Engineer: This site on a WbqC family protein from Omnitrophica bacterium mixes hydrophobic patches with charged side chains and backbone groups. How can a nanobody cover the greasy parts while giving the polar ones partners?

Target: MMEGKGQVREPLRVAIHQPNFNPYLGVIAKYLLADRIVHLDTVQFVKNEFQNRNKVVLNGQPHWLTVPVIQSSQQRMNEVVIDNRRPWRRKHLKTLEQGYSKTPCFSTVFPWLQSVYDFSADLLIDWNLNFLGSLLEFMEITTSATLASDMGAMPNDPDGRLIALCRELGGEVYIAGGGGLDYMNRQDWDRSGIQVQFVQFDHPTYPQGGDPFVPFCGILDCLFRFPPNDVKEFALSGTRLRGWDSE

Starting nanobody: QVQLVETGGGLVQAGGSLRLSCAASGNNFSTYDMGWYRQAPGKQRELVAAIDVAGLTDYADSVQGRFTISRDNAKNAVYLQMNSLTPEDTAVYFCNAVNAILMGDPVILRYWGQGTQVTVSS

Predicted structure:
Amino acid sequence: MMEGKGQVREPLRVAIHQPNFNPYLGVIAKYLLADRIVHLDTVQFVKNEFQNRNKVVLNGQPHWLTVPVIQSSQQRMNEVVIDNRRPWRRKHLKTLEQGYSKTPCFSTVFPWLQSVYDFSADLLIDWNLNFLGSLLEFMEITTSATLASDMGAMPNDPDGRLIALCRELGGEVYIAGGGGLDYMNRQDWDRSGIQVQFVQFDHPTYPQGGDPFVPFCGILDCLFRFPPNDVKEFALSGTRLRGWDSE
Amino acid sequence: QVQLVETGGGLVQAGGSLRLSCAASGNNFSTYDMGWYRQAPGKQRELVAAIDVAGLTDYADSVQGRFTISRDNAKNAVYLQMNSLTPEDTAVYFCNAVNAILMGDPVILRYWGQGTQVTVSS
Repeated sequence: MMEGKGQVREPLRVAIHQPNFNPYLGVIAKYLLADRIVHLDTVQFVKNEFQNRNKVVLNGQPHWLTVPVIQSSQQRMNEVVIDNRRPWRRKHLKTLEQGYSKTPCFSTVFPWLQSVYDFSADLLIDWNLNFLGSLLEFMEITTSATLASDMGAMPNDPDGRLIALCRELGGEVYIAGGGGLDYMNRQDWDRSGIQVQFVQFDHPTYPQGGDPFVPFCGILDCLFRFPPNDVKEFALSGTRLRGWDSE
Repeated sequence: QVQLVETGGGLVQAGGSLRLSCAASGNNFSTYDMGWYRQAPGKQRELVAAIDVAGLTDYADSVQGRFTISRDNAKNAVYLQMNSLTPEDTAVYFCNAVNAILMGDPVILRYWGQGTQVTVSS
């Protein structure tokens, strides 16, 4: 007789994601839906991906906001060195001030960003984790995070790796990206006993002050225009969860 | 899933031009970052040009100023205009698509076309 209180225990939800700079709005939905996040810092670094850059909007046009890196082939994300010979932190702040100074939330967001940019890092991973930690705090998102590199050796296959990461945290539900329907082996997950819910994210449009709407910008574009609670609602409103039988 | 079919390859003399086309089938073309890659005999596949969902472009240093990538979301198509071709541009050219919504996921699926041969004679 353990249910005398009438409470229902919620299953522990885990999401796994690369720890990207200036992540786009759909990533915030994962943070809101999960109890725990695994930062997958051991993936390959890929030139021209979102690991060290994302878009902002300047005068109605998309623009890359880029952390410059010293590249070499076949390096893991957690081995990438920032090119600190360039004054990129000062340039980022100037760009953001020029592009967003007339937005409704500038007076709140820009001082916060100045404090974020006071942090110096030599490794991209350290910068990204500081950005993300500060972002979650700013948005009052309490989801805890763990580095994959801190969780020991993992299987090499995608399903085995994801299952092992979830199990290490006691995860009962894995919140997967929608692309998982194309590669994940359902039998492996059924045998694991971990329930899978797939995120379908339909990117919402919001007033950007220009036309046409520039889709899939980093979160900063939205934060300058709307307070954090509204940004959370945009993320959730674009999000549906689906099971394996989404046909 | 996205299926990609390249056209427009062929034989061309040095200094000439070609225009490659990539037709995409499937839903939600406008959410995909698109690119052109090439692979010469005995070499690894390398990025040539990329264009994202917002129309921002990137080019390999070796083609900057000579090649132009563009997209037409109404036609589900991506193009590569190649000018001032040299024999070093000889390769199989591949169209690539990645769903921008899924960037940062643990596994990111890339869709590739079958490739089209470009041969530049000296």

Analyst: With each chain numbered sequentially, the nanobody starts with CDR2 against the target strands carrying K55 and W64, while CDR3 reaches target Q18, K30 and Y183. All structures and binding outcomes here are computed, not measured. Each step mutates the template, meaning the best design so far.

Engineer: What does M103E/G104N do in CDR3?

Analyst: Predicted affinity is much lower. M103 lies against target E49 and F50, whereas E103 moves to target H17 and Y24, possibly repelled by E49. Position 104 changes backbone partners, and binder D105 loses its salt bridge to target K30. The template stays.

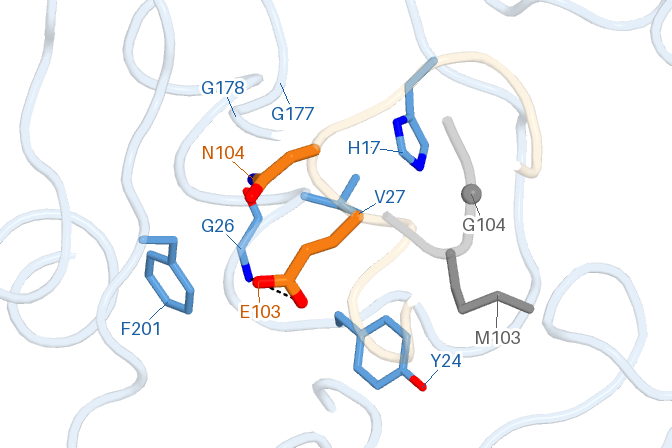
M103E/G104N near target H17, Y24 and G177, with the old binder overlaid on the new pose: old side chains gray, new orange, target residues blue. Each close-up shows one of several predicted models, with close polar atoms joined by dashes; the discussion ignores those that don't recur across predictions.

Engineer: And A100I/D105I, in the same loop?

Analyst: This is expected to be a much weaker binder. A100 only grazes target Y24, but D105 pairs with target K30, which isoleucine cannot do. No reliable pose emerges, so the new contacts are unknown.

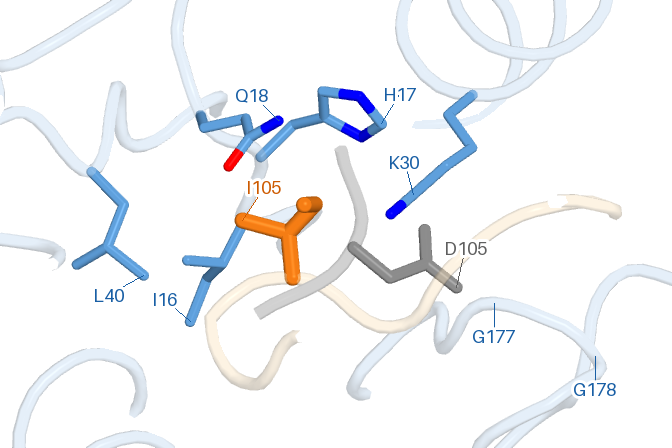
D105I beside target Q18 and K30.

Engineer: What about V53L/D58P in CDR2?

Analyst: Predicted affinity falls sharply. Leucine keeps valine's contact with target F216, but proline gives up the salt bridge to target R53. Losing that charge pair while constraining the backbone may explain the drop.

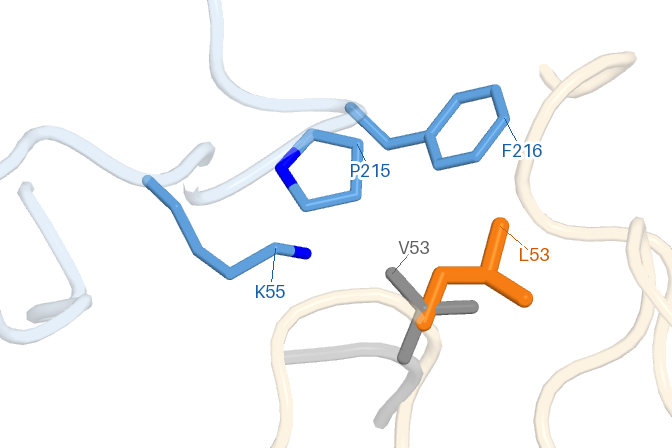
V53L near target P215 and F216.

Engineer: How does I101P/P106I fare in CDR3?

Analyst: It is expected to bind more weakly. Position 101 loses its backbone hydrogen bond to target Y24 and its contact with target F216. Isoleucine at 106 still meets target L40 and L162 but misses I16. Either change could be responsible.

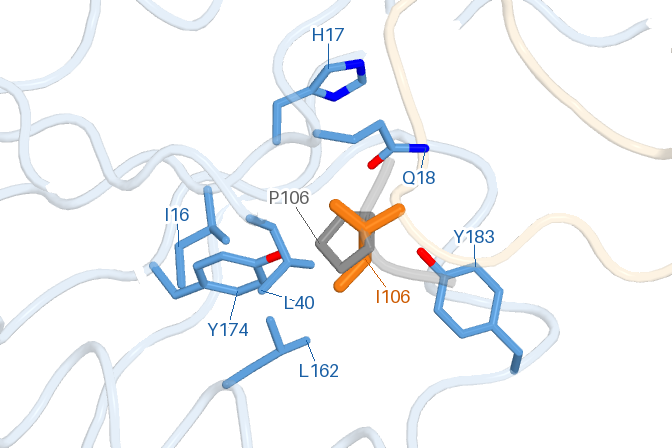
P106I among target I16, L40 and L162.

Engineer: What follows from D33M/D105L, in CDR1 and CDR3?

Analyst: Predicted affinity is far lower. D33 hardly reaches target F50, while replacing D105 again removes the charge facing target K30. The pose is too uncertain to assign new contacts.

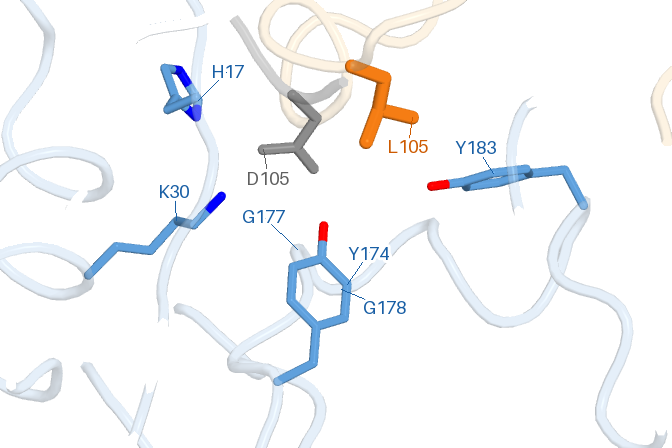
D105L near target K30 and Y174.

Engineer: And L102Q/D105L, both in CDR3?

Analyst: A much weaker binder is expected, again without a dependable pose. L102 normally rests on target G178 and G179, but the shared loss of D105 in all three uncertain models suggests that the aspartate helps seat the loop.

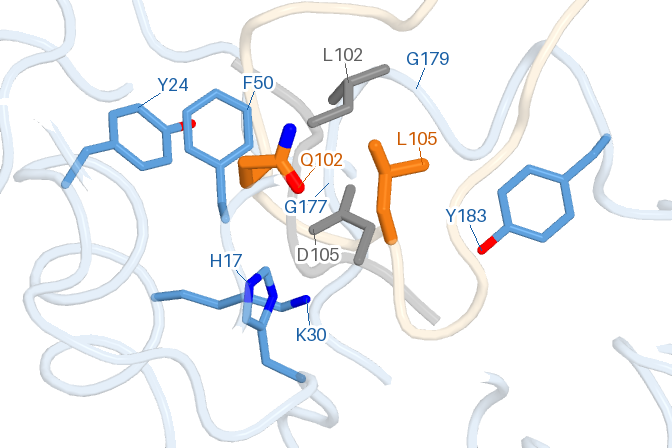
L102Q/D105L with target K30, G177 and G179.

Engineer: What does D58E/G104N do across CDR2 and CDR3?

Analyst: Predicted affinity is higher, and this becomes the template. The longer E58 preserves the salt bridge to target R53. Glycine's backbone bonds to target H17 and Q18 give way to N104 hydrogen bonds with target K30, G178 and V199, plus packing against Y24, G26 and G177. The amide may suit these backbone groups, though neither mutation is isolated. G104N also appears in the first step, which casts suspicion on M103E there.

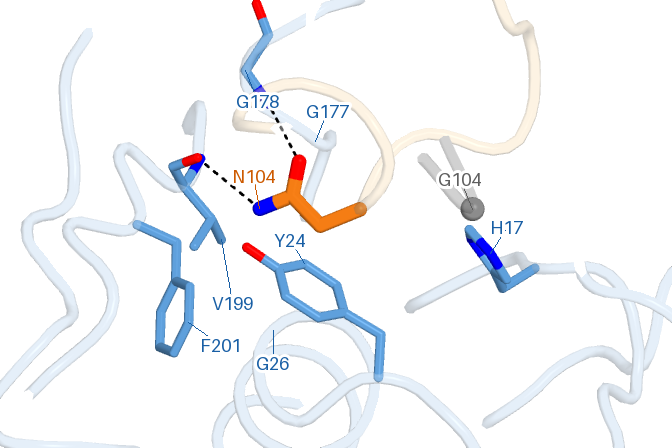
G104N near target G26, G178 and V199, with the old binder overlaid on the new pose.

Engineer: How about A100P/I101L in CDR3?

Analyst: Predicted affinity is much lower. Both new residues touch target F216, as I101 does, but binder N104 loses its bonds to target G178 and V199. The mutations may reshape the loop farther along.

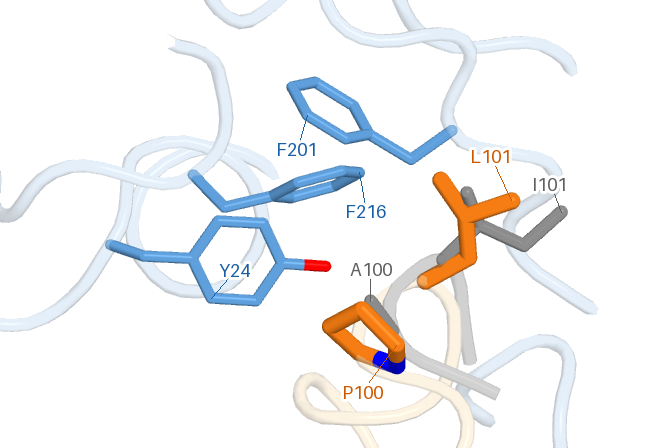
A100P/I101L beside target Y24, F201 and F216.

Engineer: And A54I/R110K, in CDR2 and CDR3?

Analyst: This is expected to be a weaker binder. Isoleucine packs against target K55, P62 and P215, where alanine makes little contact. Lysine, however, trades arginine's salt bridge with target E49 for contact with V46, so keeping the charge need not keep the pairing.

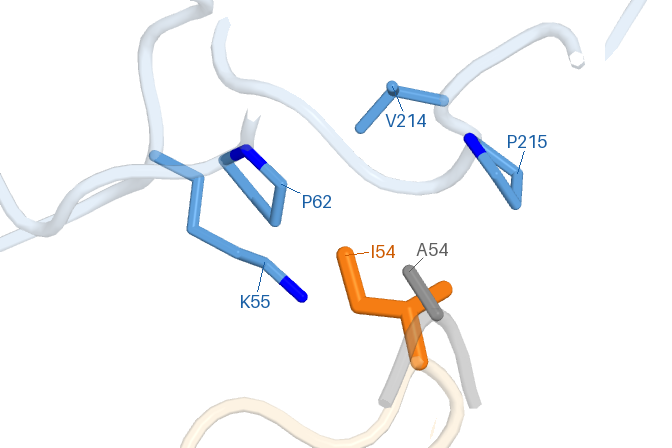
A54I near target K55, P62 and P215.

Engineer: What about V53L/Y111W, in those same loops?

Analyst: Predicted affinity is lower. L53 still meets target F216, and tryptophan loses tyrosine's marginal contact with target D182. Such small differences do not clearly explain the result.

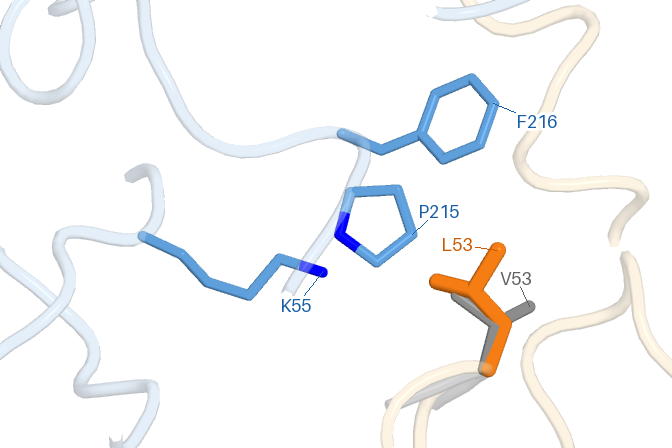
V53L with target K55, P215 and F216.

Engineer: What happens with V53P/L109D, also in CDR2 and CDR3?

Analyst: Expected binding is far weaker. P53 retains target F216, but position 109 lets go of target D182 and Y183, and the binder shifts. An aspartate near D182 plausibly brings repulsion.

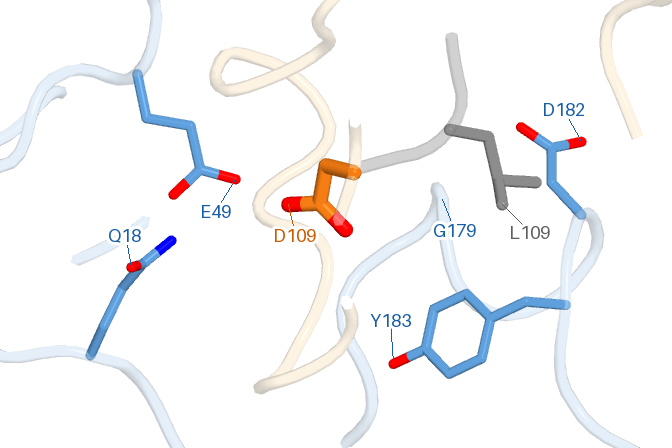
L109D near target D182 and Y183.

Engineer: And L102D/L109P within CDR3?

Analyst: It is expected to be a stronger binder and becomes the template. Where L102 packs against target G178 and G179, aspartate hydrogen-bonds to the G179 backbone. P109 also meets G179, leaving target D182 and Y183, and binder I101 regains its bond to target Y24. Glycine leaves backbone accessible, which may suit a carboxylate and a compact ring, but the gain belongs to the pair.

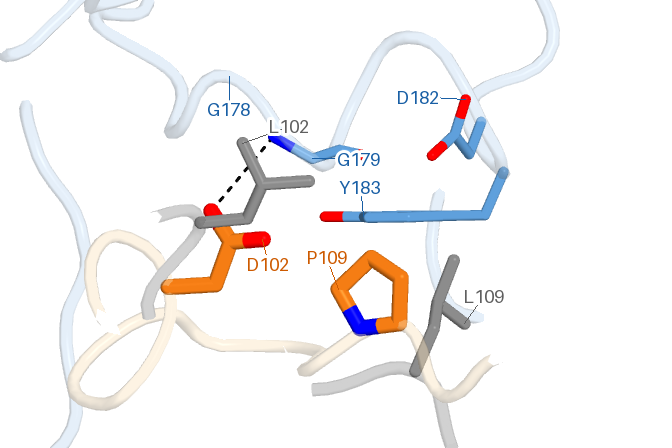
L102D/L109P around target G178, G179 and D182.

Engineer: How does V53Y/M103W fare, in CDR2 and CDR3?

Analyst: Predicted affinity is lower. Both aromatics keep their predecessors' packing partners, and Y53 adds a hydrogen bond to target P215. Yet binder A54 and L56 lose target P62, and binder D102 approaches the like-charged target D182. The added bulk may displace neighbours.

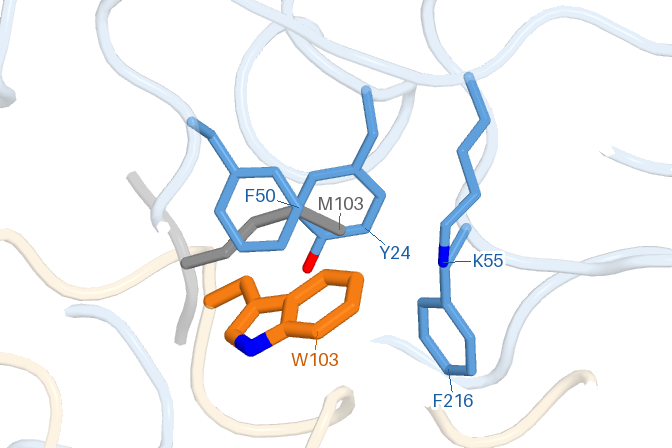
M103W among target Y24, F50 and F216.

Engineer: What about D52T/I108L, in the same two loops?

Analyst: A much weaker binder is predicted. Threonine forfeits the salt bridge to target K55 and only brushes W64. Position 108 stays peripheral with either side chain, making the lost charge the likelier cause.

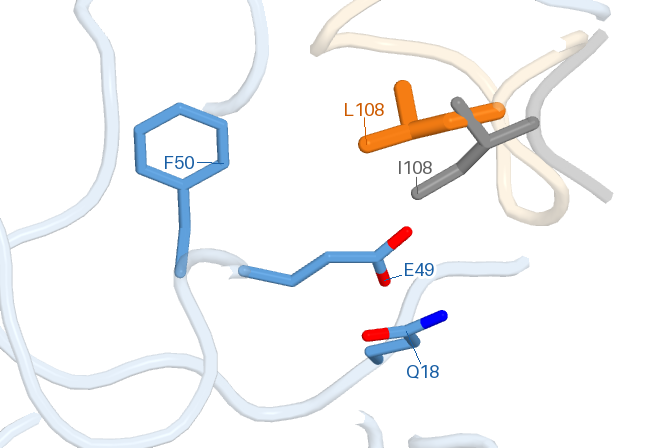
I108L near target Q18, E49 and F50.

Engineer: And D102K/P106I in CDR3?

Analyst: Predicted affinity drops steeply. Lysine abandons the bond to target G179 and lies against Y24 and F50 instead. I106 loses target I16 while gaining P158 and R161. The binder moves, so the two effects are hard to separate.

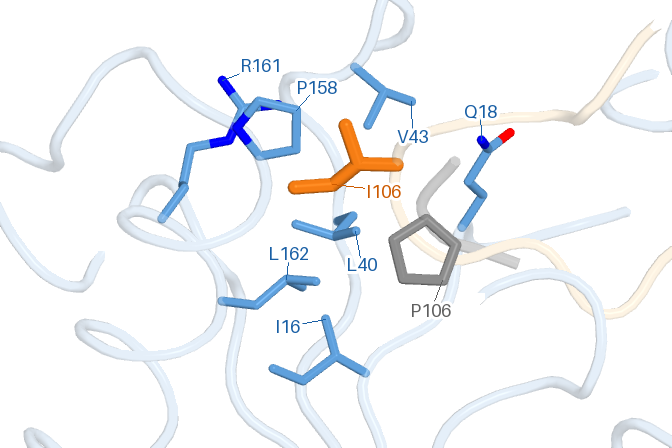
P106I with target I16, L40, P158 and R161.

Engineer: What does N104S/P106T do in that loop?

Analyst: It is expected to bind much more weakly. In a shifted pose, serine leaves asparagine's target partners Q18, N20 and V27 for Y183. Threonine bonds to target Q18 but keeps only L40 of proline's three hydrophobic partners, perhaps fitting that patch poorly.

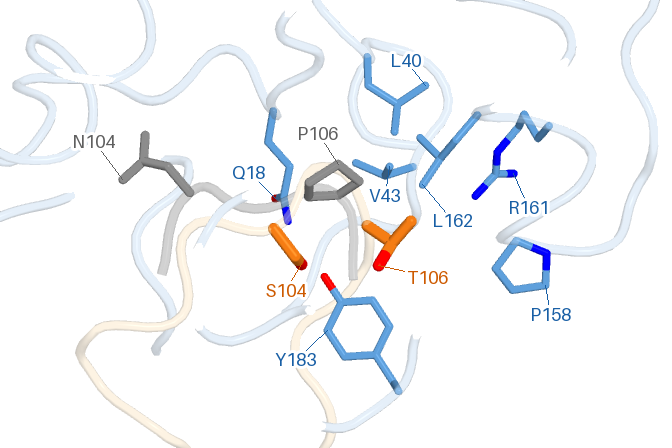
N104S/P106T near target Q18, L40 and Y183.

Engineer: And P106E/V107I, also in CDR3?

Analyst: Predicted affinity is far lower. Glutamate gains a salt bridge to target R161, and I107 adds target P158 to valine's contact with Y183. But position 106 loses target I16, and binder T31 and A100 lose target F216. The new pairing apparently cannot offset a disturbed fit.

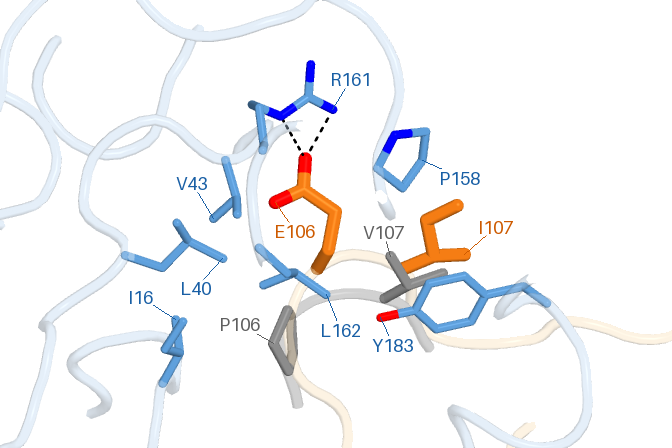
P106E/V107I among target I16, R161 and Y183.

Engineer: Which design is best overall?

Analyst: The template carrying D58E/L102D/G104N/L109P, with much higher predicted affinity than the start and a confidently modelled interface.

Final nanobody: QVQLVETGGGLVQAGGSLRLSCAASGNNFSTYDMGWYRQAPGKQRELVAAIDVAGLTEYADSVQGRFTISRDNAKNAVYLQMNSLTPEDTAVYFCNAVNAIDMNDPVIPRYWGQGTQVTVSS

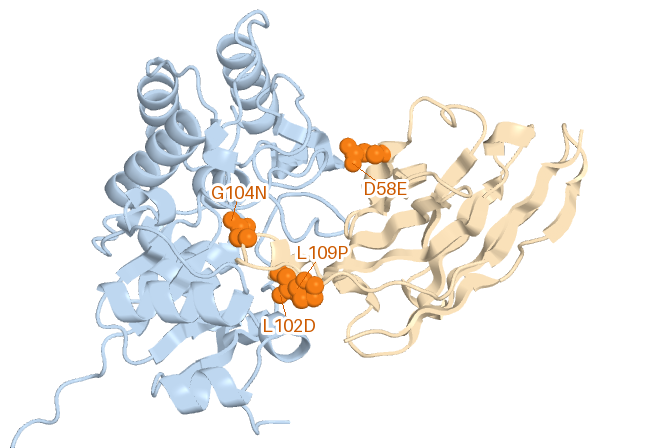
The final complex, with the target pale blue, the binder pale orange and side chains that differ from the start as orange spheres.

Engineer: What does this target want from a binder?

Analyst: The predictions favor matched charges: binder D52, E58, D105 and R110 opposite target K55, R53, K30 and E49, respectively. They favor moderately sized hydrophobic residues at binder 53, 101 and 103 around target F216, and proline at 106 against target I16, L40 and L162. Binder D102 and N104 supply hydrogen bonds to target backbone, with compact P109 beside target G179.

Because the mutations come in pairs, individual preferences remain inferences. Still, the predictions argue against hydrophobic replacements for binder D105, acids at 103 or 109, replacing P106, and giving up existing salt bridges for extra packing.